The target was the spliceosomal protein DIB1 from Saccharomycetales.

Target sequence: MGSVFLPHLRTGWHVDQAILSEDDRLVIVRFGREEEKDCMIIDEVLFQISEKIKNFAVIYLCNIDRVPDFNTMYELDNPGEPFTIMFFYRNKHMMCDFGTGNNNKLNFMISDKQELIDIIETIYRGAKKGKGLVISPTDYSTVRKLR

Starting antibody Fv, with heavy (HC) and light (LC) chains each numbered sequentially: VH: EVKLHQSGAELVNPGASVKISCKAPGYIIRLYAMEWVKQRPGHGLEWIGEIKAGKGKLNYNEKFKDKATFTADTSSNTAYMQLSSLTSDDSAVYYCAKGAVLYWGQGTTVTVSS VL: DIELTQSPSSMYASLGERVTITCKASQDIGKYLNWFQQKPGKSPKTLIYHASILKDGVPSRFSGSGSGQDYSLIISSLEFEDMGIYYCLQYYGKPWTFGGGTKLELK

This is the structural model for those sequences.
Amino acid sequence: MGSVFLPHLRTGWHVDQAILSEDDRLVIVRFGREEEKDCMIIDEVLFQISEKIKNFAVIYLCNIDRVPDFNTMYELDNPGEPFTIMFFYRNKHMMCDFGTGNNNKLNFMISDKQELIDIIETIYRGAKKGKGLVISPTDYSTVRKLR
Amino acid sequence: EVKLHQSGAELVNPGASVKISCKAPGYIIRLYAMEWVKQRPGHGLEWIGEIKAGKGKLNYNEKFKDKATFTADTSSNTAYMQLSSLTSDDSAVYYCAKGAVLYWGQGTTVTVSS
Amino acid sequence: DIELTQSPSSMYASLGERVTITCKASQDIGKYLNWFQQKPGKSPKTLIYHASILKDGVPSRFSGSGSGQDYSLIISSLEFEDMGIYYCLQYYGKPWTFGGGTKLELK
């Protein structure tokens, strides 16, 4: 039910405003199609952690068919890619080295809540120190690499 | 409503260069791609390419890669396209566009005199 | 390059008439198709995006449909202000390409 309860950004303008509106929290955007199974699963994980991370992060959902503004920018909707989760701090796209070869996005399944929280905390702490790239606390180099 | 504002019309000599600006007030250029489009009578609309200022990436239509150069100034939220070695074939209206071409600029007419 | 073939290239229609303009892609483009209207001396205006989604502020008499290679723009009841040139664009594959346009004129 996470896809129902998490806030949806309905236009490119709303995405921009969400990223602009947070001075001191990480803005997390899940790009995807909420009707797809993998999106439903990750949205439930995101929803279940949302209260635990609320002091340093906020989570938004964005449908890539209704809001195509970022599809080419972030290379969304690749074959075999279930979704894309991206992180923003003070109007900057935050990168994370997951060991997958793609530092721009989290595009693989994480079903363990604490594992996802640890990633988000690592990104947040790096962003607070002025870093644009952090190293994931867990190595995902064995996950199938996507473009 | 989103409003893209382009620089004004240009009358230029053959062989010269021209630089067109495109500004999207209220948007963060670092977060989206900016597209450039050419329109000539009888030739329709042609995609020139795009700049992803936040990623430092440029994609040019092969047809224009020796003609157009994209730059951006993220501090002023302004994208630029420079056209070089101008000929009469470069006389056209040039547009910037944003958001998977959901929003268009007003167009910049470039006229290359003979 | 992905080619878009628009049909017809021009047409005359009467007020109140149902108008259909088609755009055929040389391959499946996954509904990554937009429709634009352009009036003389003006920039294009987006009507429909992602094949069927009506852009805010566009009259409900406009609709889009299609999938795969075959797409249509429909004006359910033509009005005087609908005269102009209509273009499709695919943004599935680079280079992005436009249809050749459809000029719509009042009978």

All structures and effects on binding were predicted by computation, and none was measured.

The first design changed K to L at HC position 55, in CDR-H2, and was predicted to outperform the starting reference. Both side chains lay against target M73 and Y74, but leucine probably suited this largely nonpolar patch better because it brought no charge. HC I28 also gained a backbone hydrogen bond to target D16, while the salt bridge between HC K57 and target E75 was lost. This design became the reference.

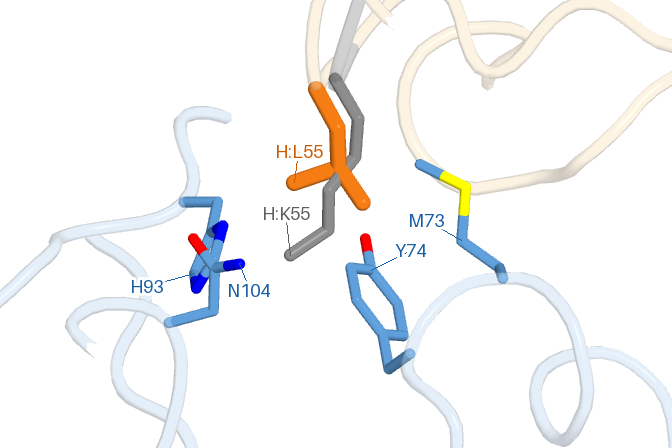
K to L at HC position 55, with the old side chain gray, the new one orange, and target M73, Y74, H93 and N104 blue. Each close-up shows one of several predicted models, with close polar atoms joined by dashes; the discussion ignores those that don't recur across predictions.

The computed effect on binding of I to H at HC position 28, in CDR-H1, was negative. Isoleucine had rested against target D16, L20 and N91, with its backbone hydrogen-bonded to D16. Histidine kept only the N91 contact, suggesting that a flat, polar ring fitted poorly beside the target helix. Isoleucine was retained.

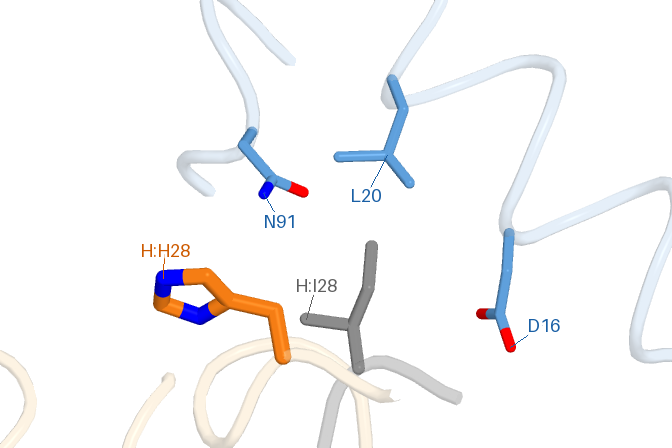
I to H at HC position 28, with target D16, L20 and N91.

With A to G at HC position 100, in CDR-H3, the modelled hold on the target was firmer than the reference's. Alanine had only grazed target T72, whereas glycine formed a backbone hydrogen bond to it. Removing the methyl group may have let the main chain approach or turn more freely. Although HC K98 lost its salt bridge with target D69, the mutation was carried forward.

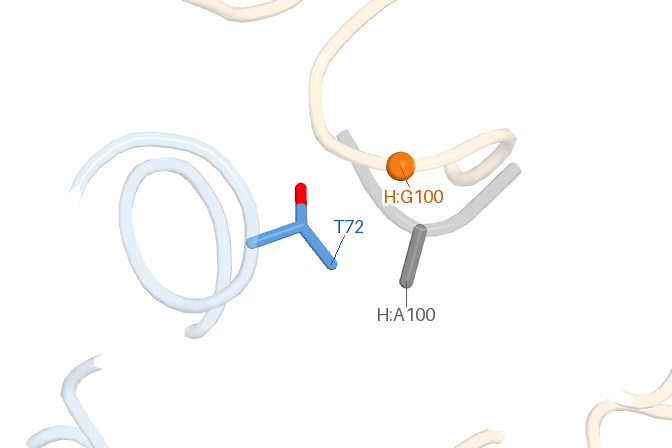
A to G at HC position 100, with target T72.

Y to M at HC position 103, also in CDR-H3, was predicted to be an affinity-reducing change. Tyrosine had made marginal contact with target D69, and methionine found no lasting partner. Elsewhere, HC Y27 parted from target W13. These small differences did not clearly explain the result, and the reference stood.

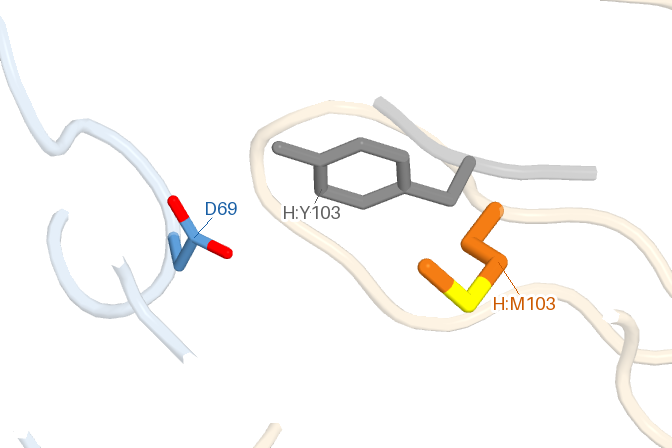
Y to M at HC position 103, with target D69.

According to the structural model, I to F at LC position 53, in CDR-L2, left binding essentially unaffected. Either residue leaned on target D65, an acidic neighbour that presumably offered little reward for a larger hydrophobic surface. A new hydrogen bond between HC R30 and target N91 brought no evident advantage, and the mutation was not kept.

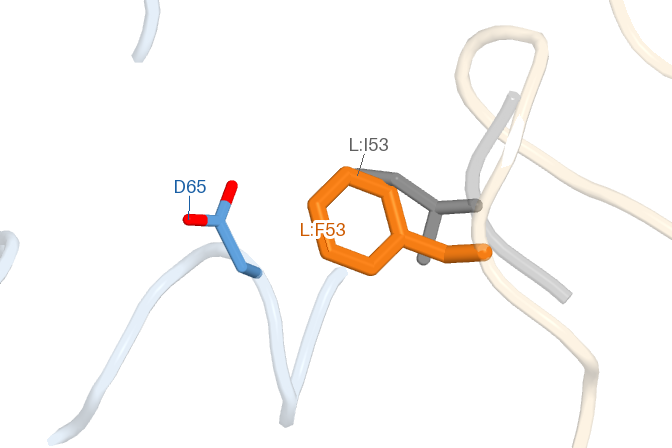
I to F at LC position 53, with target D65.

For I to L at HC position 28, the predicted outcome was no appreciable change in affinity. Leucine gave up packing against target D16 but preserved the backbone hydrogen bond to it, along with the contacts with target L20 and N91. Set beside the histidine result, this suggested that the site preferred an aliphatic side chain and tolerated different branching. The reference kept isoleucine.

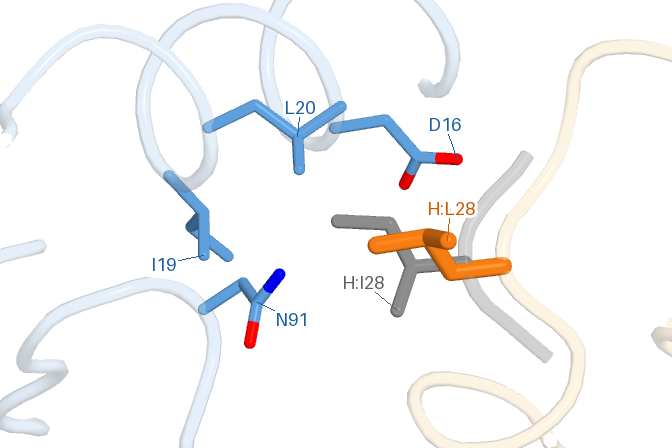
I to L at HC position 28, with target D16, I19, L20 and N91.

The design with L to I at HC position 31, in CDR-H1, underperformed the reference in the prediction. Isoleucine maintained leucine's hydrophobic contacts with target I19 and F88, and added packing against N91 and a backbone hydrogen bond to Y74. However, the binder shifted on the target, and HC I28 lost both its hydrogen bond to target D16 and its contact with L20. Branching closer to the backbone may have forced a rearrangement that cost more than the local gains returned. Leucine stayed.

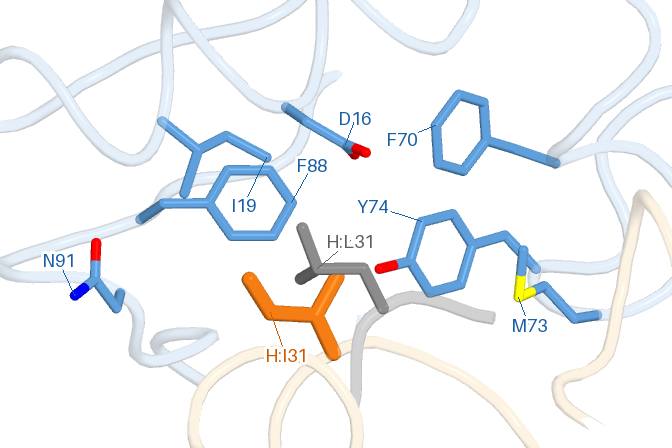
L to I at HC position 31, among target residues including I19, Y74, F88 and N91.

Y to K at LC position 49, in the framework, had a negative effect on predicted binding. Tyrosine had hydrogen-bonded to the backbone of target D65 and lain against P68. Lysine exchanged these contacts for a salt bridge with target D69, and the binder again moved, drawing HC I28 out of its D16 hydrogen bond and L20 contact. The charge pair was apparently a poor substitute for a ring that provided both packing and a hydrogen bond. The mutation was dropped.

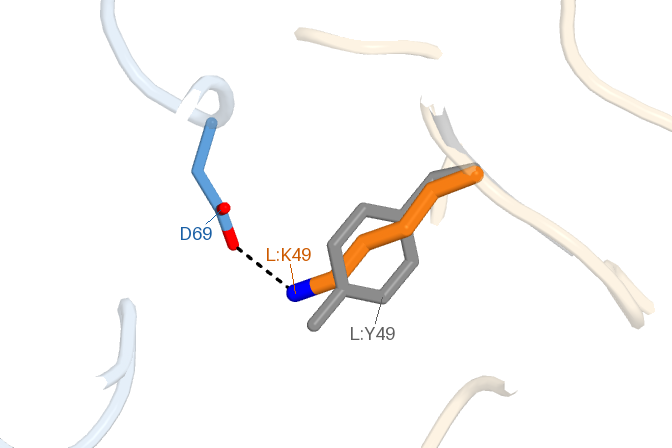
Y to K at LC position 49, with target D69 and the old binder superimposed on the new pose.

Judged against the reference, L to G at HC position 55 gave a far looser predicted hold. Leucine in the reference had covered target M73, Y74 and N104. With glycine, the binder could not be placed reliably, so no new contacts could be assigned. Since lysine and leucine had both packed here, loss of the side chain was a likely cause, perhaps compounded by a more flexible loop. The reference was unchanged.

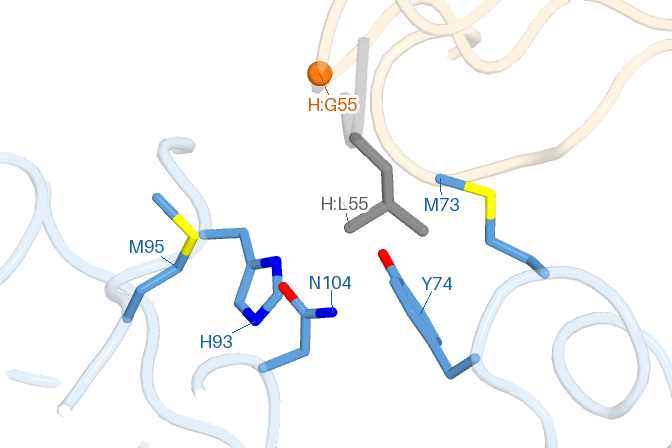
L to G at HC position 55, with target M73, Y74, H93, M95 and N104.

A to R at HC position 33, in CDR-H1, was computed to be a strongly affinity-reducing change. Alanine had sat directly against target M73, while the arginine design yielded no trustworthy arrangement of the complex. A site where a methyl group already reached the target probably had no room for a long, charged side chain. Alanine was retained.

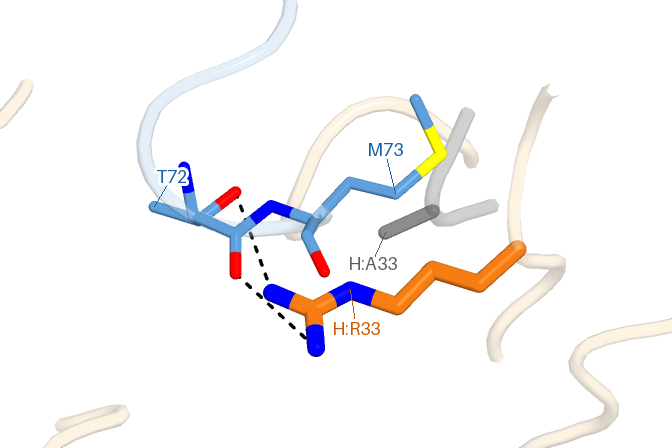
A to R at HC position 33, with target T72 and M73.

In the model, Y to I at HC position 27, in CDR-H1, left binding about the same. Tyrosine had packed against target W13, whereas isoleucine only brushed D16. The salt bridge between HC K98 and target D69 returned, so either it compensated or the aromatic contact had contributed little. The mutation was not adopted.

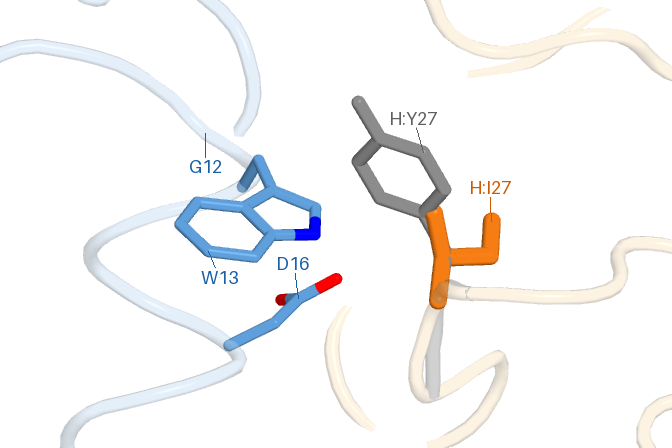
Y to I at HC position 27, with target G12, W13 and D16.

For Y to H at HC position 32, in CDR-H1, the prediction was a gain of affinity. Tyrosine had hydrogen-bonded to target D16 and the backbone of G12 while touching D16, D69 and F70. Histidine kept just the D16 hydrogen bond and the packing against D16 and F70. Meanwhile, HC G26 gained a backbone hydrogen bond to target Q17, and HC K98 recovered its salt bridge with D69. The smaller ring may have preserved the useful interactions while letting its neighbours settle. This design became the reference.

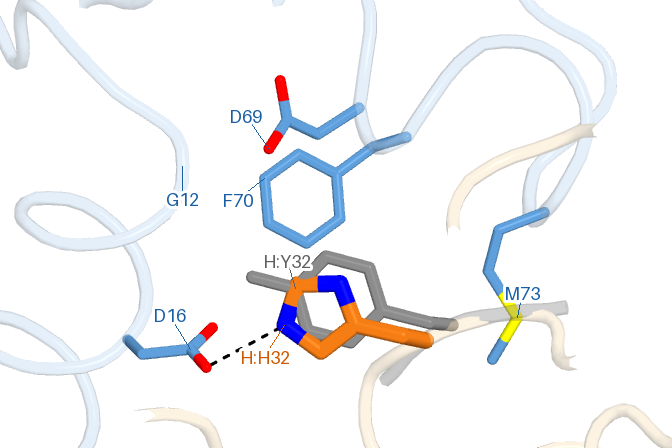
Y to H at HC position 32, with target G12, D16, D69, F70 and M73.

The design with H to S at HC position 32 was expected to underperform that reference. Serine still touched target F70 but no longer engaged D16. The salt bridge from HC K98 to target D69 and the hydrogen bond from HC G100 to target T72 also disappeared, although HC L31 gained a backbone hydrogen bond to target Y74. Serine was probably too short to span D16 and F70 as both rings had done. Histidine stayed.

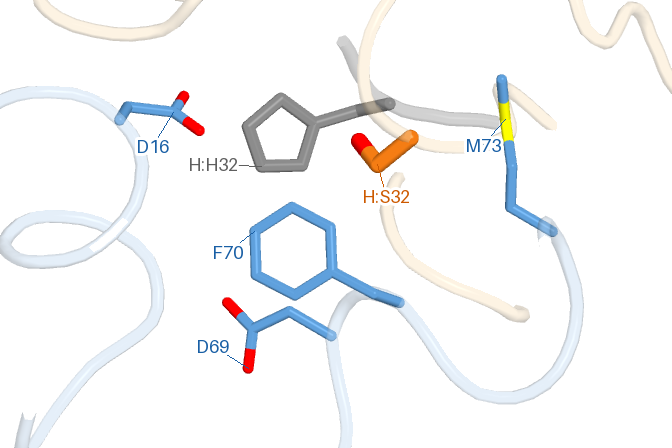
H to S at HC position 32, with target D16, D69, F70 and M73.

The modelled effect of Y to N at HC position 27 on binding was negative. Tyrosine had lain against target G12 and W13, while asparagine instead touched L20 and hydrogen-bonded to N91. The flanking HC G26 and I28 lost their backbone hydrogen bonds to target Q17 and D16, and HC I28 also left target L20. Given the earlier tolerance of isoleucine, the penalty seemed to arise from a small polar residue redirecting the loop, more than from loss of the ring. The mutation was discarded.

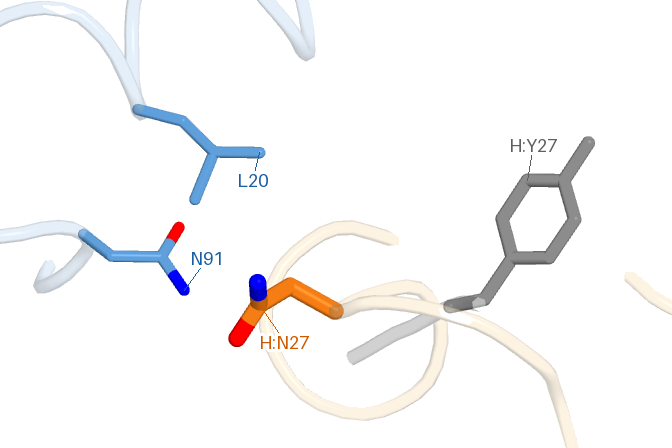
Y to N at HC position 27, with target L20 and N91 and the old binder superimposed on the new pose.

The best design overall combined three HC mutations: K to L at position 55, A to G at position 100, and Y to H at position 32. It was predicted to bind far better than the starting Fv, and its interface was modelled with confidence.

Final sequence: VH: EVKLHQSGAELVNPGASVKISCKAPGYIIRLHAMEWVKQRPGHGLEWIGEIKAGLGKLNYNEKFKDKATFTADTSSNTAYMQLSSLTSDDSAVYYCAKGGVLYWGQGTTVTVSS VL: DIELTQSPSSMYASLGERVTITCKASQDIGKYLNWFQQKPGKSPKTLIYHASILKDGVPSRFSGSGSGQDYSLIISSLEFEDMGIYYCLQYYGKPWTFGGGTKLELK

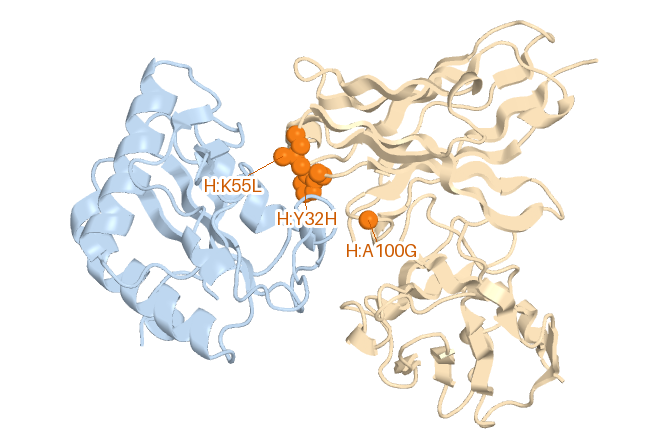
The whole final complex, with the target pale blue, the binder pale orange, and the side chains that differ from the start as orange spheres.

Taken together, the predictions favored a binder that held CDR-H1 closely against the target helix bearing D16, I19 and L20. This called for an aliphatic residue, isoleucine or leucine, at HC position 28, leucine at HC 31 against target I19 and F88, and histidine at HC 32 spanning target D16 and F70. HC position 27 accepted tyrosine or isoleucine. Around target T72, M73 and Y74, the preferred residues were hydrophobic leucine at HC 55, small alanine at HC 33, and glycine at HC 100 for a backbone hydrogen bond. Tyrosine was best retained at LC 49, against target D65 and P68, and at HC 103, beside target D69, while extra bulk at LC 53 added nothing.

The predictions weighed most heavily against removing the side chain at HC 55 or placing a large, charged one at HC 33. They also disfavored asparagine at HC 27, histidine at HC 28, isoleucine at HC 31, serine at HC 32 and lysine at LC 49, each of which brought new contacts somewhere in the interface but cost existing backbone hydrogen bonds.